Scientist: The target is the iron donor protein CyaY from a Deltaproteobacteria bacterium: MSMNEPQFRALVAAALSQIFEQLDALETDDLDPVLSDGVLTCSFEGGGTFVLSQQVPARELWLSANFTAWHFCWDDAQKSWTERDSKEPMAPLLSRLFAEKLKRPVRLTA

The starting nanobody, numbered sequentially, is: EVQLVESGGGLVQAGESLRLSCAASGSLSRILLMGWYRQPPGKQREGVAAISINGTLDYAESVKGRFAISKANAKNTVYLQMNSLRPEDTAVYYCKVFDMAGLYWGQGTQVTVSS

Predicted starting complex, target first:
Amino acid sequence: MSMNEPQFRALVAAALSQIFEQLDALETDDLDPVLSDGVLTCSFEGGGTFVLSQQVPARELWLSANFTAWHFCWDDAQKSWTERDSKEPMAPLLSRLFAEKLKRPVRLTA
Amino acid sequence: EVQLVESGGGLVQAGESLRLSCAASGSLSRILLMGWYRQPPGKQREGVAAISINGTLDYAESVKGRFAISKANAKNTVYLQMNSLRPEDTAVYYCKVFDMAGLYWGQGTQVTVSS
């Protein structure tokens, strides 16, 4: 699906804001989420950083976590973000990654 | 457009140290994460160390306490101090930069540790 830049930026802003608010609501000292300029950066007490960044030319959201990268595309039929190659949904993936890193249940929607 | 220039590799004896550096230049927007990966002979590339824009560090378990990642005040340069080197650290070491404009890799520098 081809979308224009304003549509893409609006979808990204909604997704990142939703994820940021849910992470901030955990109110834990183990995680410091920061949302700025289309980038969500999550720093962990024990070390490591997850970075979720808009990539405007690609019309994708890119995640770097645990030395691994994922590239999410908007699926207009499902109204959700899915990984470009595996088609794995973004929200369950993020939930698993944060739950493993924080060693507690994490349930994110986006 | 973006260039990553790696240096500092070489041949050393077990127990010795090396310091790798990687300078990024070109059409960068905002560097979010810089890191080092390595590819041992006949193995898949693996993560070694990373440093975020906020200074948060990450290390592979196999290098914790021996390797130290840092970045220069001059910006866009990342270092890997490798102490107490072992033969299993032998690999091609790659610099990676995750920038708002894209994800970029260096060409690699060989590190060989003899026993």

Colleague: All structures and binding changes here come from a model's assessment of each variant's interface, not from measurement.

Scientist: The first round changes the binder's I to F at position 53, A to L at 101 and L to E at 103. I53 has no steady contact, A101 grazes target Q55, and L103 rests on target W62. Will the target be bound less tightly?

Colleague: No, about equally tightly by prediction, so the start remains the parent sequence. In a different pose, F53 lies against target V51, S53 and W62 to S64, perhaps offsetting the packing lost at binder position 103.

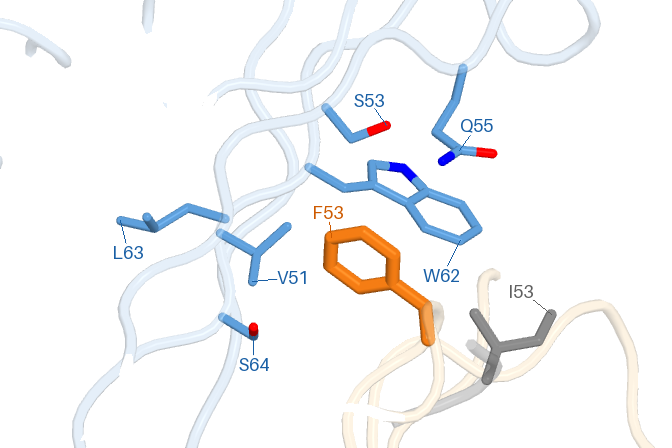
I to F at 53 near target V51 and W62, with the old binder overlaid on the new pose (old side chain gray, new orange, target blue). In every panel, a dashed line is a polar contact in that particular model; only those that persist from model to model count as bonds in the text.

Scientist: Take L to F at 32, F to W at 98 and G to A at 102. L32 contacts target V39 and V51; F98 covers target V51, S53, W62 and S64; G102 skims target Q55 and W62. Variant and parent bind about equally: true or false?

Colleague: False; predicted binding is worse. The pose shifts, both larger rings reach target A69, and binder T56 loses its hydrogen bond to target S43. The original niches may not fit the extra bulk.

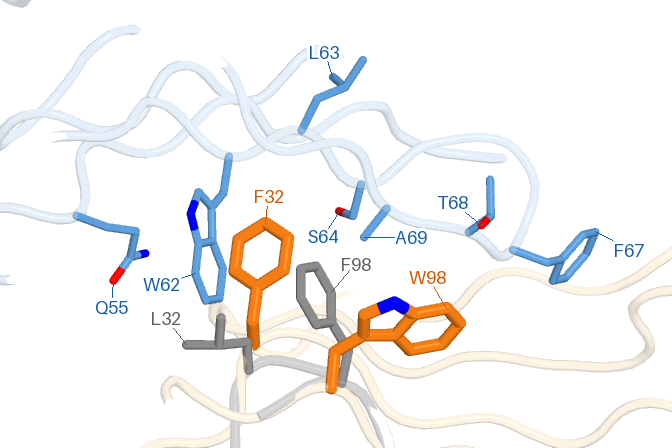
L to F at 32 and F to W at 98, near target W62, T68 and A69.

Scientist: Consider L to F at 33, S to G at 52 and L to G at 103. These respectively graze target S64, contact T49 and rest on W62. Should the variant keep, gain or lose binding?

Colleague: It is expected to lose a great deal. F33 reaches target S64, T68 and A69 in a shifted pose, but neither glycine holds a contact, probably for want of a side chain.

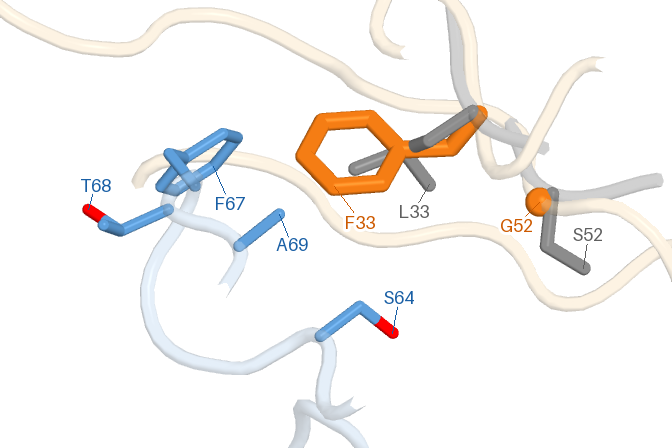
L to F at 33 and S to G at 52, near target S64, T68 and A69.

Scientist: Is binding preserved, improved or reduced by D to K at 58 and F to H at 98? D58 lies against target G48 and F67, and F98 spans the V51 and W62 patch.

Colleague: Greatly reduced in the model, with no reliable placement. The charge reversal or the smaller, more polar ring could be responsible.

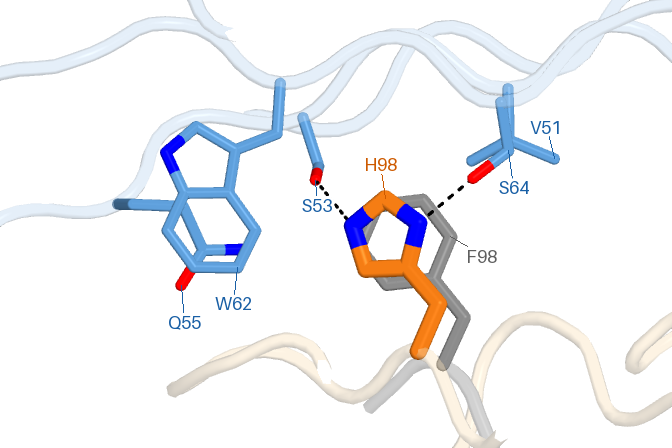
F to H at 98, with target V51, W62 and S64.

Scientist: Try R to I at 30, L to F at 57 and Y to S at 59. R30 brushes target S36 and D37, L57 hydrogen-bonds backbone to backbone with target G48, and Y59 grazes target F67. Is this worth synthesizing for tighter binding?

Colleague: No, it is predicted to bind far worse, and no convincing complex emerges. The old contacts don't explain why.

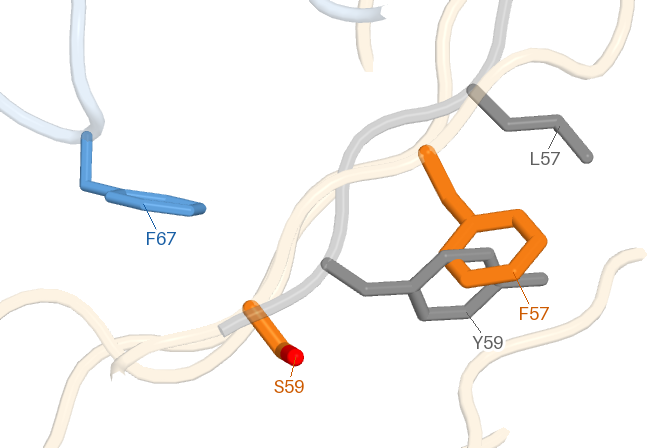
L to F at 57 and Y to S at 59, with target F67.

Scientist: Are T to N at 56 and G to R at 102 predicted to strengthen binding? T56 hydrogen-bonds to target S43 and nestles against it, G47 and G48. G102 only skims the target.

Colleague: No, it appears much weaker. R102 merely grazes target Q55. N56 hydrogen-bonds to target T49 and the G48 backbone, but these bonds may not repay the lost close packing.

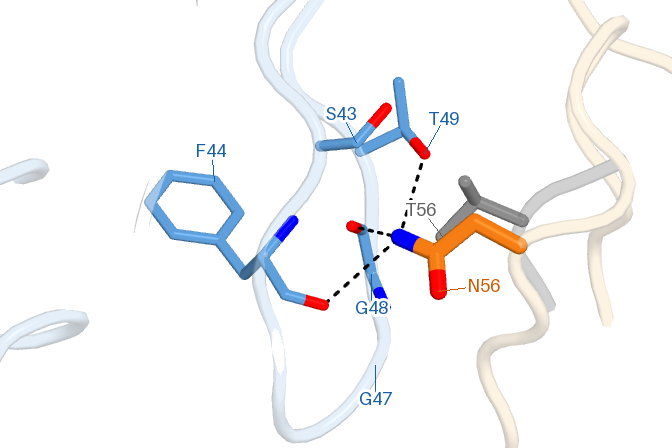
T to N at 56, with target S43, G48 and T49.

Scientist: Now T to I at 56, Y to F at 59 and A to V at 101. T56 sits by target S43, G47 and G48; the others brush target F67 and Q55. Will binding loosen?

Colleague: Yes, greatly, by prediction. The binder docks differently, with I56 on target T49 and the V101 backbone bonded to target R84. Isoleucine may be too large for threonine's place.

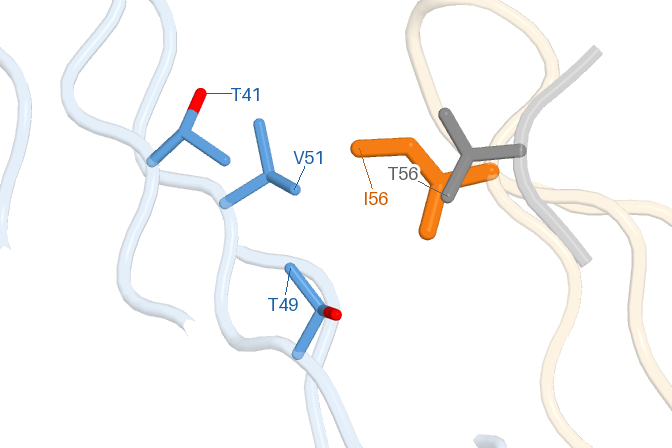
T to I at 56, with target T41, T49 and V51.

Scientist: Take L to F at 32, L to Y at 33 and Y to F at 59. L32 contacts target V39 and V51, while the others graze target S64 and F67. Binding stays about equal: true or false?

Colleague: False; it is modelled as far worse, without a dependable pose. Two neighboring aromatic rings may crowd CDR1, the first binding loop.

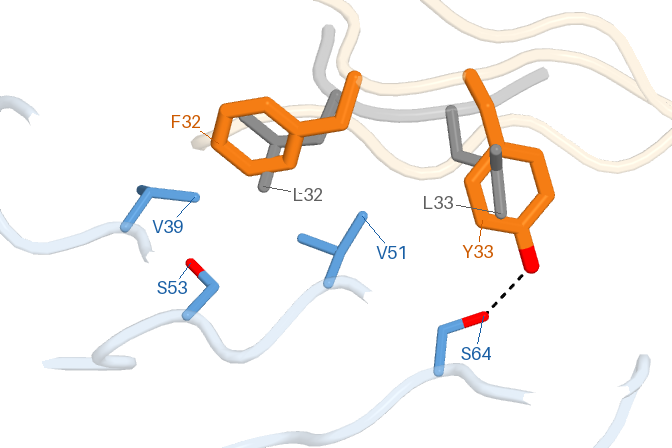
L to F at 32 and L to Y at 33, with target V39, V51 and S64.

Scientist: What about S to Y at 52, M to L at 100 and A to H at 101? S52 meets target T49, M100 lies on target D37 and V39, and A101 brushes target Q55. Is binding kept, gained or lost?

Colleague: A large loss is expected. In another pose, Y52 contacts target V51 and S64 and bonds to the F67 backbone, while L100 moves to target W62. Tyrosine plausibly overfills serine's space.

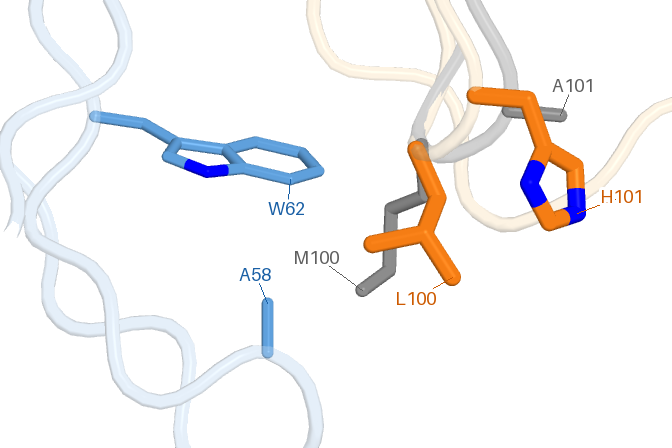
M to L at 100 and A to H at 101, with target A58 and W62.

Scientist: Consider L to I at 32, L to Q at 33 and L to P at 103. The leucines respectively contact target V39 and V51, graze S64, and rest on W62. Is binding preserved, improved or reduced?

Colleague: Sharply reduced, the model suggests. The binder reorients: I32 meets target W62, L63 and A69, Q33 bonds to the target's T68 backbone, and P103 has no steady partner. Leucine's shape may matter at 32, though this round can't isolate it.

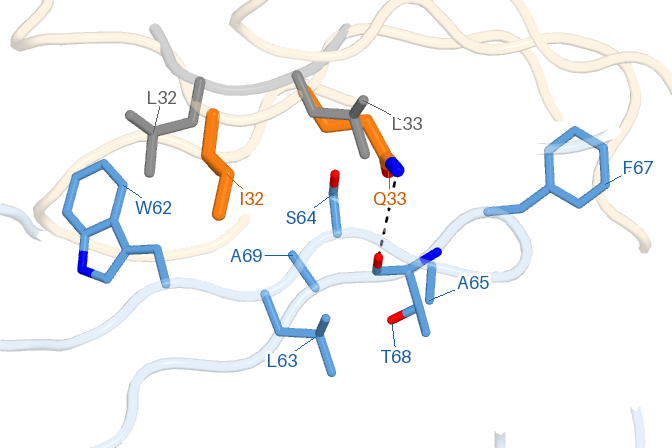
L to I at 32 and L to Q at 33, with target W62, T68 and A69.

Scientist: Is T to I at 56 with D to G at 58 worth making? Both old residues touch target G48, with T56 also on target S43 and G47, and D58 on target F67.

Colleague: No, predicted binding is far worse. The pose changes, taking I56 to target V34 and T41, and G58 makes only glancing contact. Both footholds around target G48 go, which probably explains it.

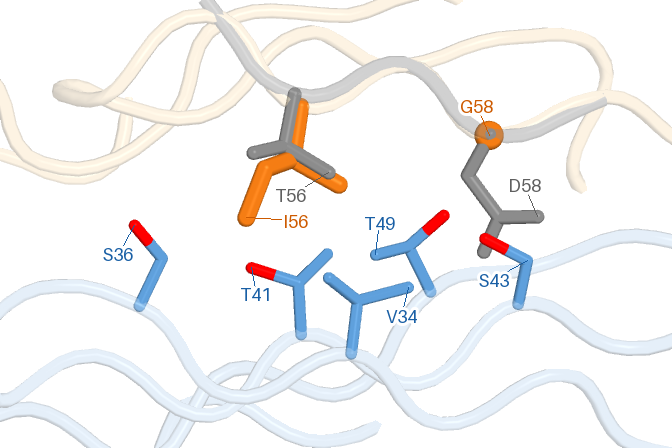
T to I at 56 and D to G at 58, with target V34, T41 and S43.

Scientist: Do R to Q at 30, T to L at 56 and M to R at 100 strengthen binding? R30 skims target S36 and D37, T56 contacts target S43, G47 and G48, and M100 covers target D37 and V39.

Colleague: No, the prediction is much weaker. R100 keeps those contacts and bonds to the target's D37 backbone, but Q30 has no steady contact and L56 retains only target S43. Leucine may fit poorly against the target's glycines.

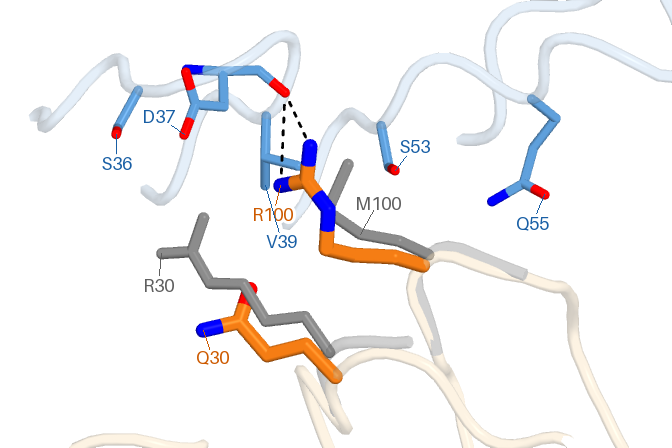
M to R at 100 and R to Q at 30, with target S36, D37 and V39.

Scientist: Next are L to F at 32 and F to S at 98. Both old residues touch target V51, and F98 also covers target S53, W62 and S64. Will the target be held less tightly?

Colleague: Yes, far less by prediction, with no trustworthy pose. Serine probably cannot replace the ring's broad hydrophobic contact, and F32 may add to the trouble.

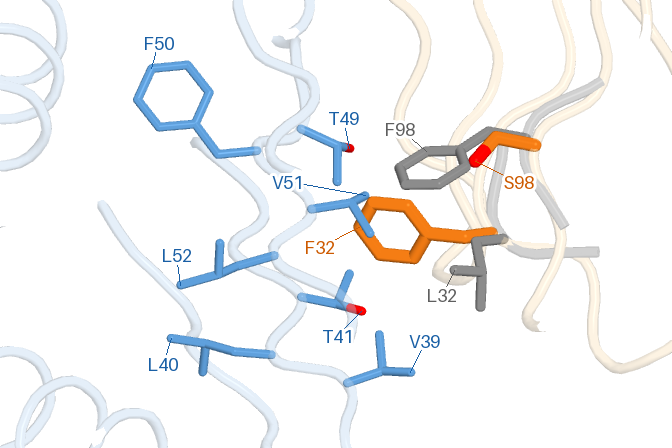
L to F at 32 and F to S at 98, overlaid on the parent's pose, with target V39 and V51.

Scientist: Take L to T at 57 and D to E at 58. L57 pairs its backbone with target G48, and D58 contacts target G48 and F67. Variant and parent bind about equally: true or false?

Colleague: False; it is predicted to bind better and becomes the parent sequence. T57 keeps the backbone bond. E58 keeps the packing and adds a salt bridge to target K101, probably thanks to its extra carbon of reach, though the two replacements aren't separated.

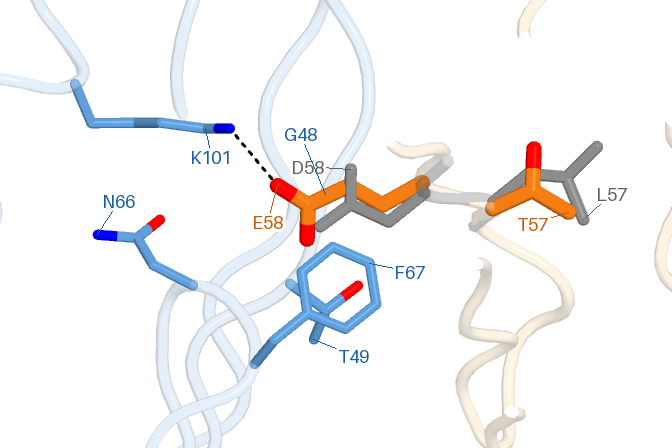
D to E at 58 and L to T at 57, with target G48, F67 and K101.

Scientist: Should N to Q at 54 and E to M at 58 keep, gain or lose binding? N54 grazes target S43, and E58 contacts target G48, F67 and K101.

Colleague: A large loss is expected. In a changed pose, Q54 brushes target V51 and S53, and M58 retains only target F67. Uncharged methionine cannot form the salt bridge, a likely cause.

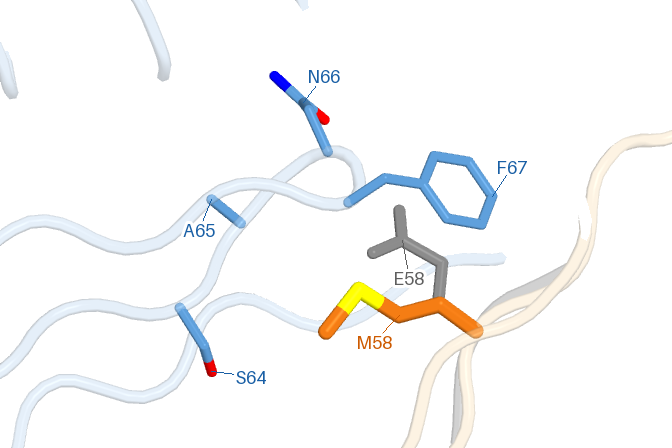
E to M at 58, with target N66 and F67.

Scientist: Consider S to G at 29, T to V at 56 and D to S at 99. S29 has no steady contact, T56 now rests on just target G47 and G48, and the D99 backbone bonds to target Q55. Is binding preserved, improved or reduced?

Colleague: Improved in the model, so this becomes the parent sequence. Those contacts persist, while a backbone bond from binder M100 to target Q55 disappears, so contacts don't explain the gain. Valine is threonine's size, which may let it fit where larger residues seem not to.

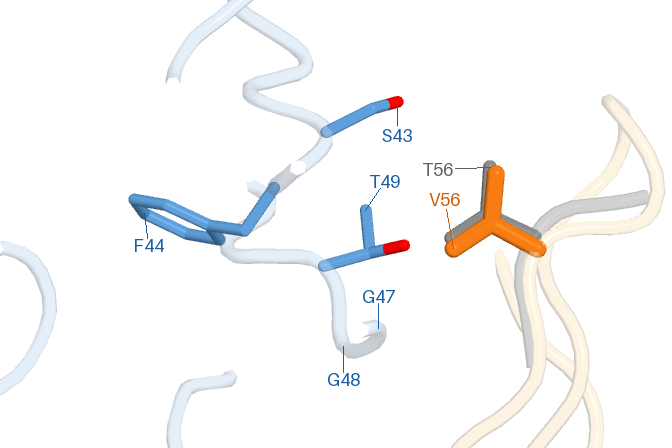
T to V at 56, with target S43, G47 and G48.

Scientist: Is L to F at 33 with S to Y at 52 worth synthesizing? L33 skims target T49 and S64, and S52 sits against target T49.

Colleague: No, it is predicted to bind far worse, so the parent stands. Y52 reaches target T49 and V51, but binder V56 loses its packing and T57 its backbone bond to target G48. The ring probably pries CDR2 away.

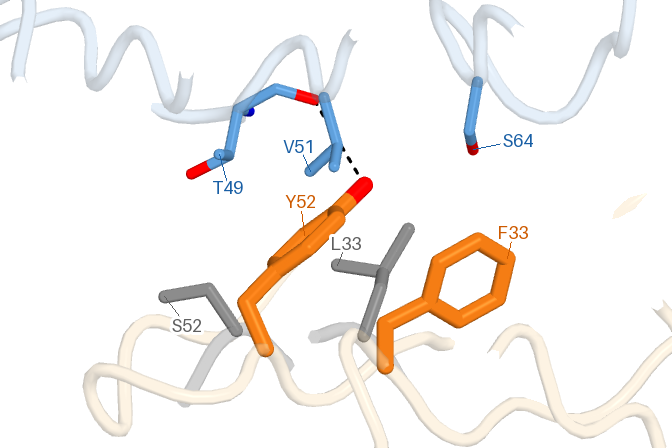
S to Y at 52 and L to F at 33, with target T49, V51 and S64.

Scientist: Which design is best overall?

Colleague: The one carrying G29, V56, T57, E58 and S99, with a confidently modelled interface and far better predicted binding than the start: EVQLVESGGGLVQAGESLRLSCAASGSLGRILLMGWYRQPPGKQREGVAAISINGVTEYAESVKGRFAISKANAKNTVYLQMNSLRPEDTAVYYCKVFSMAGLYWGQGTQVTVSS

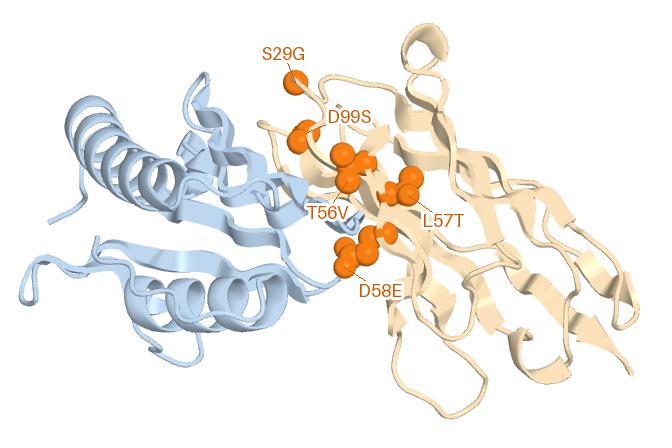
The final complex, target pale blue and binder pale orange, with side chains that differ from the start as orange spheres.

Scientist: What does this target want from a binder?

Colleague: The predictions favor hydrophobic cover of its strands: binder L32 on target V39 and V51, F98 across target V51, S53, W62 and S64, M100 by target D37 and V39, and L103 on target W62. Binder framework Y37 and CDR2's A50 meet target F67, and the binder backbone at 99 and 102 bonds to target Q55.

In CDR2, they favor small serine at 52, compact valine at 56, a backbone at 57 paired with target G48, and glutamate at 58 reaching target K101. They disfavor aromatics at binder positions 32, 33 and 52, anything larger than valine at 56, losing the acid at 58, and replacing F98. Since replacements come in groups, each of these preferences is an inference.